Mutations in a minibinder against an AbiEii/AbiGii family nucleotidyl transferase

The target is a nucleotidyl transferase of the AbiEii/AbiGii toxin family from Paenibacillaceae.

Target sequence: MSEIRNIPASVAERLKNIAKQSGKAFDLLLLLYFQERFLYRLSISEFREKFVLKGGLFLFSLTQFKARPTKDIDFLARQIANDIEYIKTAFEKICNLPIEEDGVHFDATGITAERIKEDADYEGIRIKIPSLLGRMRKVLQLDIGFGDVIVPKPQIIDYPVLLNMEAPSIQAYSTE

Starting binder sequence: MLKEIQEKIQEALELMDKDQFDDDAYAALKKLKALEKRYKEGNEEEKEKVKKEYEEVDKEYFQ

Backbone model:
């Protein structure tokens, strides 16, 4: 069934071409690609409705790559326990989805989870994910908030893609 | 000890993020994650072995 192909190398070359044509640094495009492909896995996972995209990366998606992206992916967690091991396990499952077509490997064995101060009443969780494209590596950072104030109805967005791949269809927080 | 291993894991992650080709930082991360697991799950004898191995990893990758 399968043919021999080097998808990570093909993706890397395509991202390098975008860097040349756009004048953007390759390191930035690699980060953007990992963020996009992680959001895709979330979008097809059992956790799609549990994590709502917010913050700078949501604003970046609205501007179609014009705004400067942040390093962090910020989520609001909904209807899921504020339990660091349970949340870590959820992201391990997302990372282990068998997706081959984008060349990305998210190394679930390297995931870290730590508490972070979110507001006066409770703490959020910071997840870091080793992310690989062949031999190239970045670390994704996800900050998970549990401040469950009455949140405006989330909207579903198609997150912009760099390489004509299926767009992530994810829940995002309305501005304000 | 566990906190120290966890702090070194964060240092390895920072090094990986700074240099996308840093094979040593990724190798260190994987070794430290294994040590963290053994420390959390092991008895006192295993914890002592982990402490010694951690010192070797720290010396090899971070000094």
């Amino acid at each position: 069934m399968s043919e021999i192909r080097n998808i990570p190398a093909s993706v890397a070359e395509r991202l390098k071409n975008i860097a040349k044509q756009s004048g953007k640094a390759f390191d930035l495009l690699l980060l953007l690609y990992f963020q996009e492909r992680f959001l895709y896995r979330l979008s097809i996972s059992e956790f799609r409705e549990k994590f709502v995209l917010k913050g700078g990366l949501f604003l970046f998606s609205l501007t179609q790559f014009k705004a400067r992206p942040t390093k962090d992916i910020d989520f609001l967690a909904r209807q899921i326990a504020n339990d660091i091991e349970y949340i870590k396990t959820a992201f391990e499952k997302i990372c282990n989805l068998p997706i081959e077509e984008d060349g990305v490997h998210f190394d679930a064995t390297g995931i870290t989870a730590e508490r972070i101060k979110e507001d006066a009443d409770y703490e959020g969780i910071r997840i870091k994910i080793p992310s690989l494209l062949g031999r190239m590596r970045k670390v994704l950072q996800l900050d998970i908030g549990f401040g469950d104030v009455i949140v405006p109805k989330p909207q579903i967005i198609d997150y912009p893609v760099l390489l004509n791949m299926e767009a992530p269809s994810i829940q995002a927080y309305s501005t304000e | 000890m566990l906190k120290e291993i966890q702090e070194k894991i964060q240092e390895a992650l920072e090094l990986m993020d700074k240099d996308q080709f840093d094979d040593d930082a990724y190798a260190a991360l994987k070794k430290l994650k294994a040590l963290e697991k053994r420390y959390k799950e092991g008895n006192e004898e295993e914890k002592e072995k982990v402490k010694k191995e951690y010192e070797e990893v720290d010396k090899e990758y971070f000094q």

All structures and binding outcomes described here are computed predictions, not measurements.

Phe21→His + Tyr26→His, made in the starting binder as the initial template, is predicted to weaken binding greatly. In the template, Phe21 rests on target Met136, while Tyr26 hydrogen-bonds to target Asp107 and lies against Leu132 and Arg137. The mutant cannot be placed reliably. Smaller, more polar histidines may cover these surfaces poorly, though their effects cannot be separated.

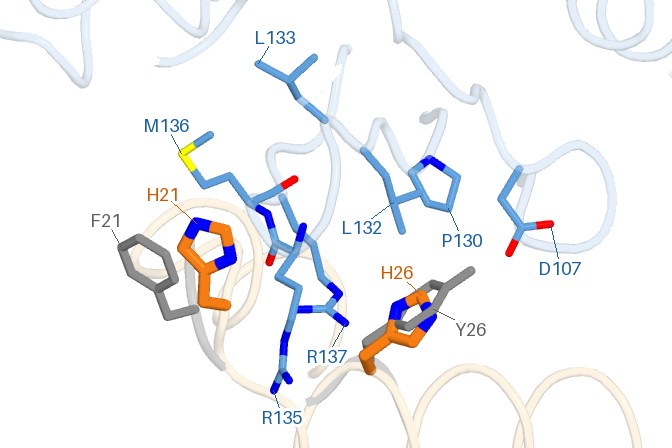
Phe21→His + Tyr26→His overlaid on the template pose near Asp107, Leu132, Met136 and Arg137, with old side chains gray, new ones orange and target residues blue. Each close-up shows one of several predicted models, with close polar atoms joined by dashes; the text follows the consensus of the predictions, so the two can differ.

With Leu13→Tyr, the modelled interaction gets much weaker. Tyrosine keeps leucine's contacts with target Thr112, Lys128 and Val139, reaches Pro130, and hydrogen-bonds to the Gly110 and Lys128 backbones. However, binder Met16 loses target Pro130, and binder Asp17 loses target Val139. The rigid ring appears to gain contacts at its neighbors' expense.

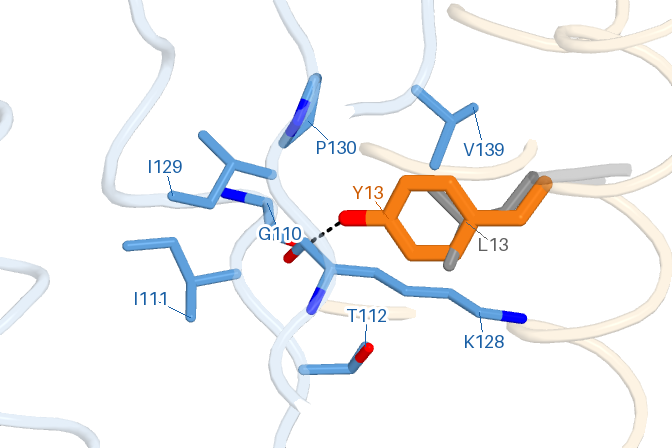
Leu13→Tyr with target Gly110, Thr112, Lys128, Pro130 and Val139.

Leu13→Asp + Met16→Asn gives a large predicted loss. Both original side chains touch target Val139, with Met16 also meeting Pro130 and Arg137. No dependable complex emerges, plausibly because short polar groups are costly to bury on this largely nonpolar patch.

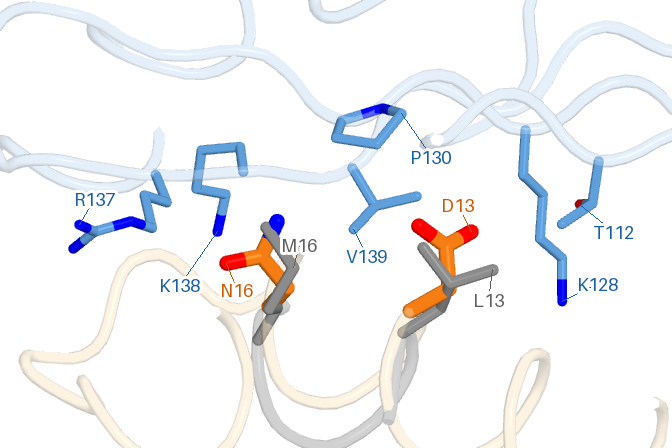
Leu13→Asp + Met16→Asn overlaid on the template pose near target Thr112, Pro130 and Val139.

Met16→Ala alone is also predicted to bind far worse, and its placement is uncertain. A methyl group presumably cannot fill the space methionine occupies among target Pro130, Arg137 and Val139.

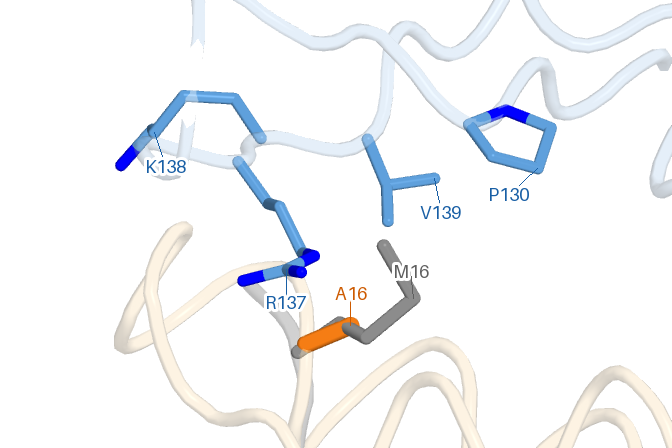
Met16→Ala overlaid on the template pose near target Pro130, Arg137 and Val139.

For Asp23→Trp, predicted affinity is much lower. The aspartate, in the binder's second helix, forms salt bridges with target Arg135 and Arg137. A bulky neutral ring cannot replace that charge pairing, which may be why no trustworthy binding mode is found.

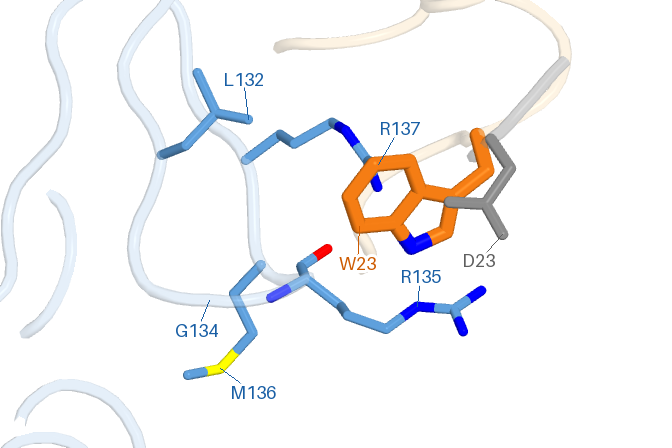
Asp23→Trp overlaid on the template pose near target Arg135 and Arg137.

Lys33→Leu is predicted to weaken binding sharply, leaving the complex poorly defined. Although the lysine sits near the like charge of target Lys88, it touches Gly110 and hydrogen-bonds to the Ile111 backbone. Those contacts seem to outweigh any repulsion.

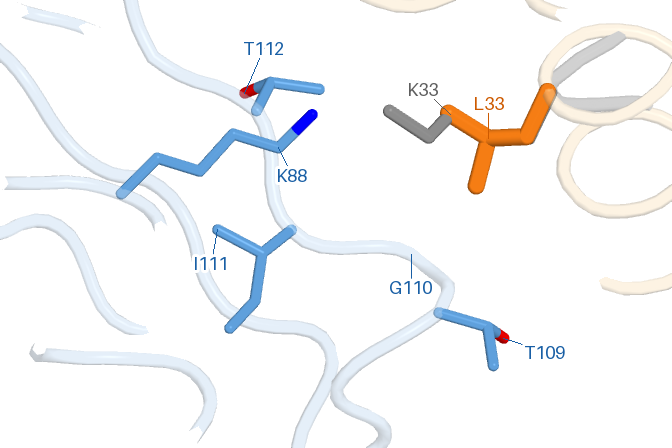
Lys33→Leu overlaid on the template pose near target Lys88, Gly110 and Ile111.

Gln20→Glu + Phe21→Tyr leaves predicted binding essentially unchanged, and the template is retained. In this binder loop, Glu20 preserves the packing and backbone-to-backbone hydrogen bond with target Arg137, although its charge lies near target Asp27. Tyr21 rests on target Met136 as phenylalanine did.

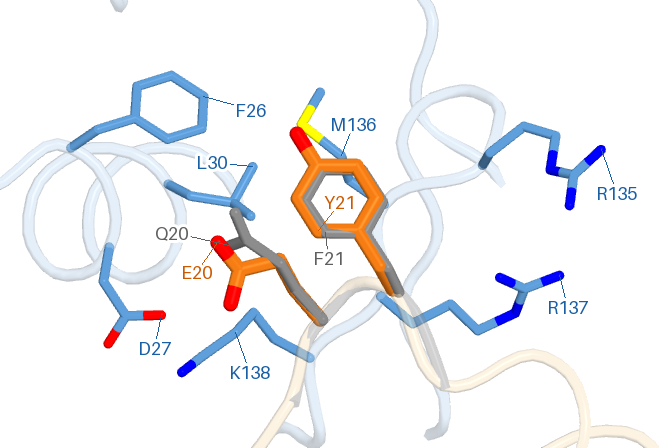
Gln20→Glu + Phe21→Tyr with target Asp27, Met136 and Arg137.

Leu13→Met + Phe21→Gln is predicted to strengthen binding and becomes the template. Met13 retains target Thr112, Lys128 and Val139 and adds Pro130, whereas Gln21 trades packing on target Met136 for only glancing contact. Flexible methionine may fit where tyrosine was awkward, but neither mutation is tested alone.

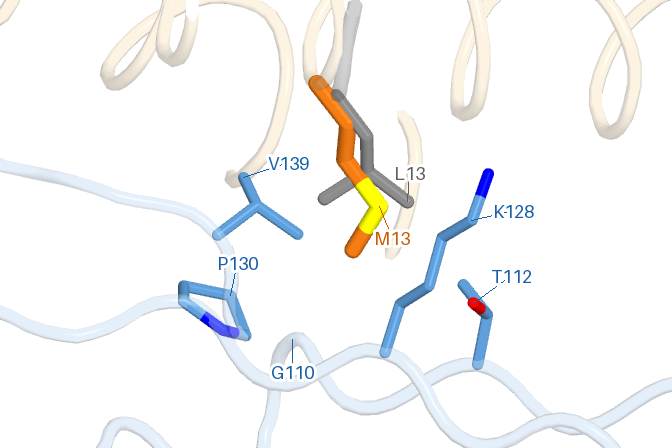
Leu13→Met with target Thr112, Lys128, Pro130 and Val139.

The modelled interaction gets weaker with Asp17→Ser. Aspartate hydrogen-bonds to the backbone of target Val139, while serine merely grazes that residue and Lys138. It is probably too short to reach the strand's edge.

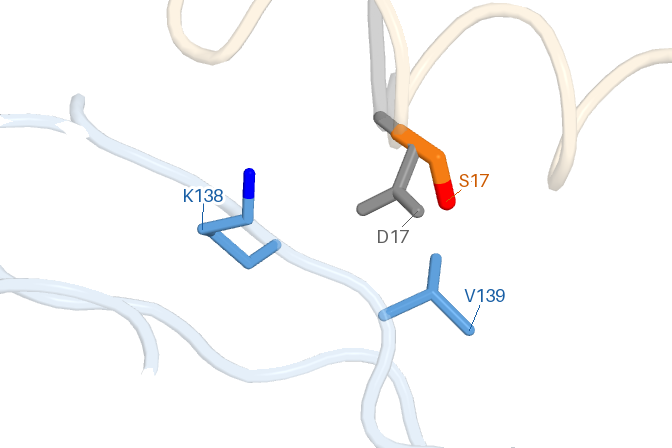
Asp17→Ser with target Lys138 and Val139.

Gln20→Met gives a predicted gain and is carried forward. In the current template, glutamine lies against target Phe26 and Leu30. Methionine instead meets target Phe26, Asp27 and Met136 and keeps the backbone hydrogen bond to Arg137, while binder Gln21 settles onto Met136. A nonpolar chain likely suits these aromatic and sulfur-containing neighbors better than an amide.

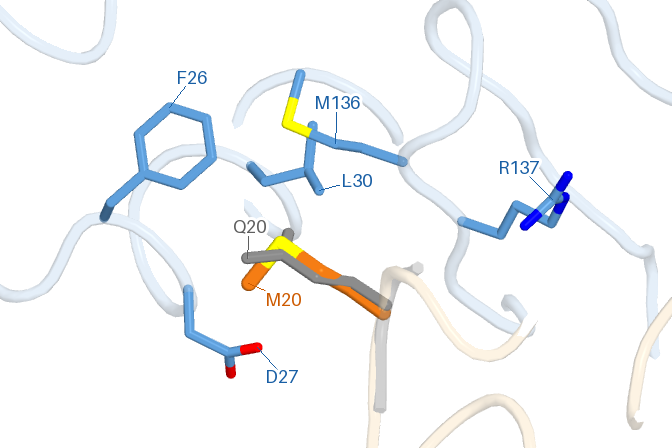
Gln20→Met with target Phe26, Asp27, Leu30, Met136 and Arg137.

Predicted affinity is far lower for Lys33→Tyr, and the binder's position becomes uncertain. Tyrosine can donate a hydrogen bond, but its ring probably cannot reproduce lysine's approach past target Gly110 to the Ile111 backbone.

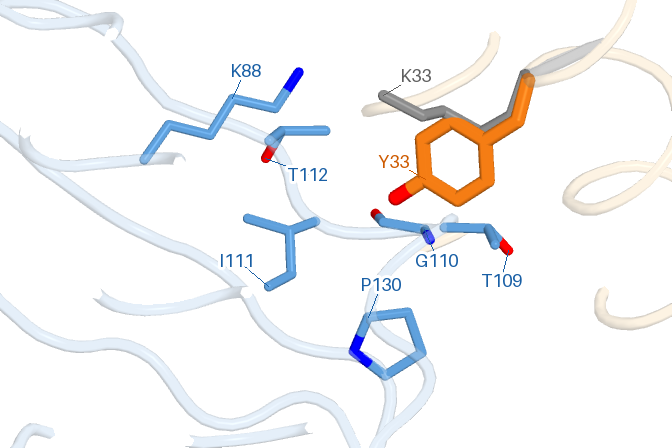
Lys33→Tyr overlaid on the template pose near target Lys88, Gly110 and Ile111.

Lys30→Pro is predicted to bind much worse, with no reliable arrangement on the target. The lysine forms a salt bridge with target Asp107 and, in this template, a hydrogen bond to Thr109. Proline can make neither and may also distort the second helix.

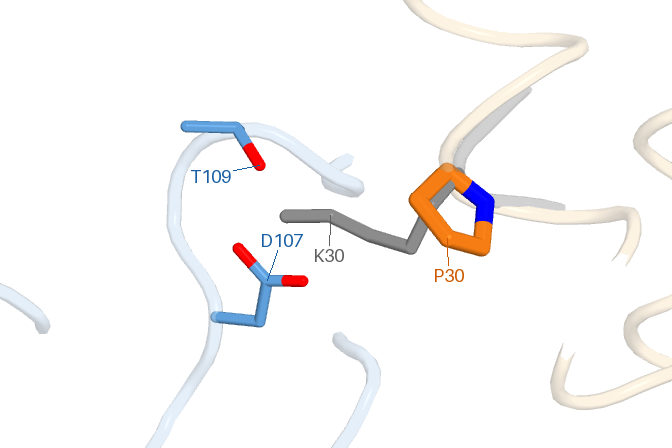
Lys30→Pro overlaid on the template pose near target Asp107 and Thr109.

A large predicted loss follows Leu29→Thr. Leucine leans on target Pro130, whereas threonine makes no lasting target contact. Binder Met16 picks up Pro130 and Asp17 pairs with target Lys138, but Gln21 leaves target Met136. These shifts apparently cannot make up for leucine's nonpolar reach.

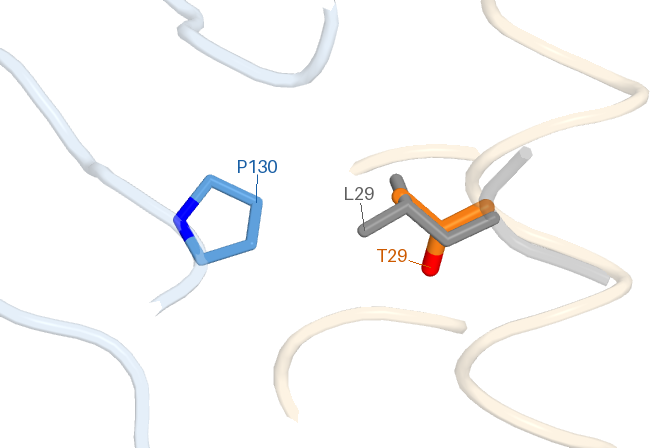
Leu29→Thr with target Pro130.

Asp17→Asn is predicted to bind better and becomes the template. Like aspartate, asparagine touches target Val139 and hydrogen-bonds to its backbone, so the contacts do not explain the gain. A neutral amide may be easier to bury while keeping the length serine lacked.

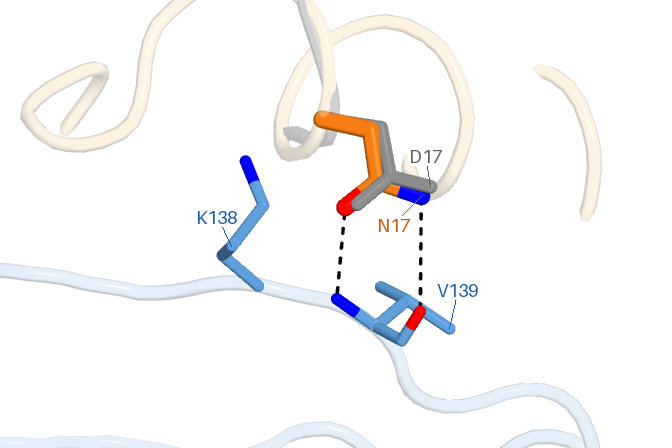
Asp17→Asn with target Lys138 and Val139.

Asp23→Ser lowers predicted affinity. The salt bridges to target Arg135 and Arg137 give way to a faint contact with Arg137, and binder Gln21 loses target Met136. Since small and bulky neutral replacements both fare worse, the negative charge appears to matter.

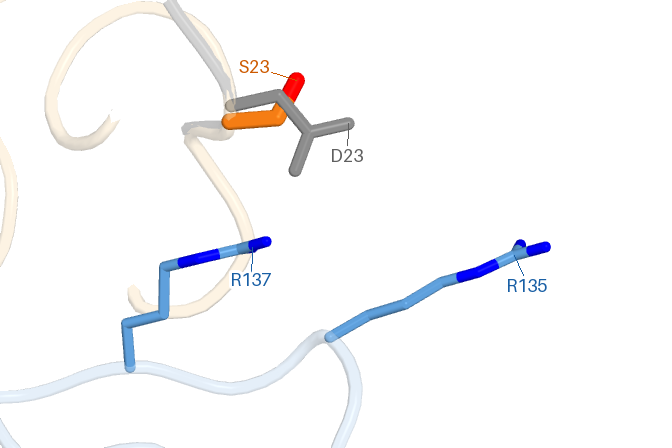
Asp23→Ser with target Arg135 and Arg137.

With Lys33→Pro, the modelled interaction is much weaker. Proline only brushes target Thr109 and Gly110, and the hydrogen bond to Ile111 disappears. Binder Gln10 loses its hydrogen bond to target Thr112 and Met13 leaves Pro130, although Asn17 and Met20 gain contacts with target Lys138 and Leu30, respectively. Helix distortion may compound the loss of lysine.

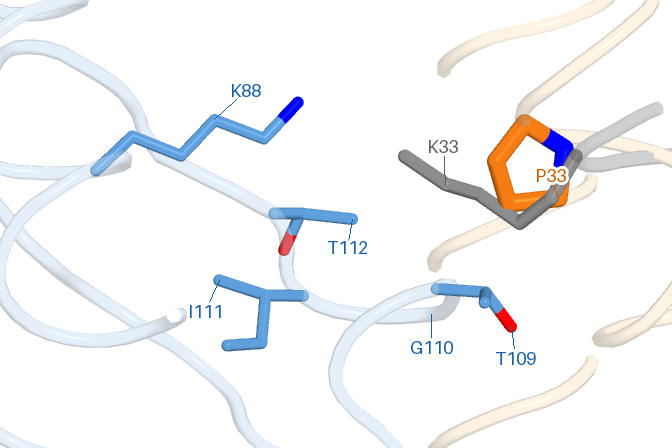
Lys33→Pro with target Thr109, Gly110, Ile111 and Thr112.

Tyr26→Met is predicted to weaken binding substantially. Methionine still lies against target Leu132 and Arg137 but lacks the hydrogen bond to Asp107. Binder Met20 gains target Leu30, while Gln21 loses Met136. Packing alone seems insufficient here, suggesting a role for tyrosine's hydroxyl and the ring that positions it.

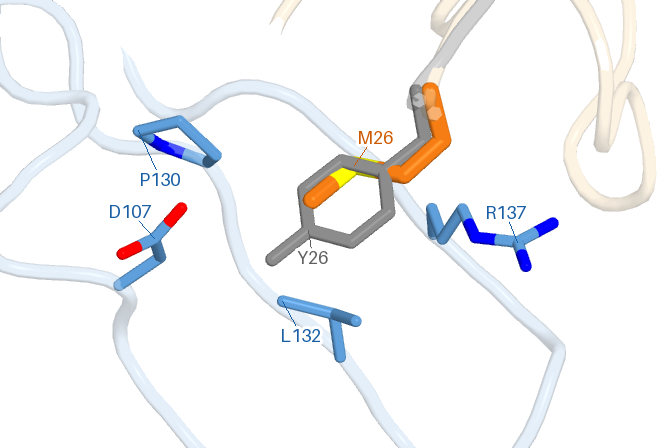
Tyr26→Met with target Asp107, Leu132 and Arg137.

The best design carries Leu13→Met + Asp17→Asn + Gln20→Met + Phe21→Gln. It is predicted to bind far better than the starting binder, and its interface is modelled with confidence.

Final binder sequence: MLKEIQEKIQEAMELMNKDMQDDDAYAALKKLKALEKRYKEGNEEEKEKVKKEYEEVDKEYFQ

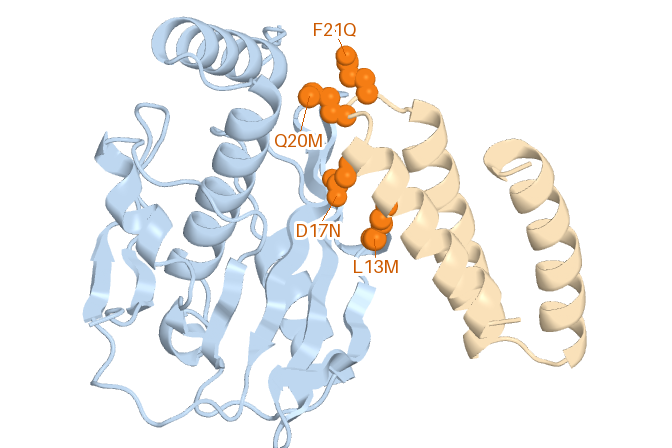
The final complex, with the target pale blue, the binder pale orange and side chains that differ from the start as orange spheres.

The predictions favor nonpolar coverage of the target surface around Pro130 and Val139, supplied by binder Met13, Met16 and Leu29. Binder position 17 favors a neutral amide that reaches the target Val139 backbone. In the loop, Met20 suits target Phe26 and Met136, while position 21 accommodates aromatic or polar residues in the combinations tried.

Around this patch, the predictions favor keeping binder Asp23 against target Arg135 and Arg137, Tyr26 and Lys30 against target Asp107, and Lys33 at the target Ile111 backbone despite nearby Lys88. Binder Gln10 hydrogen-bonds to target Thr112 and Lys128 but is not varied. The predictions disfavor tyrosine at binder position 13, short side chains at 16, 17 or 29, loss of the charge at 23, replacement of Tyr26 or Lys33, and proline in the contacting stretch of the second helix.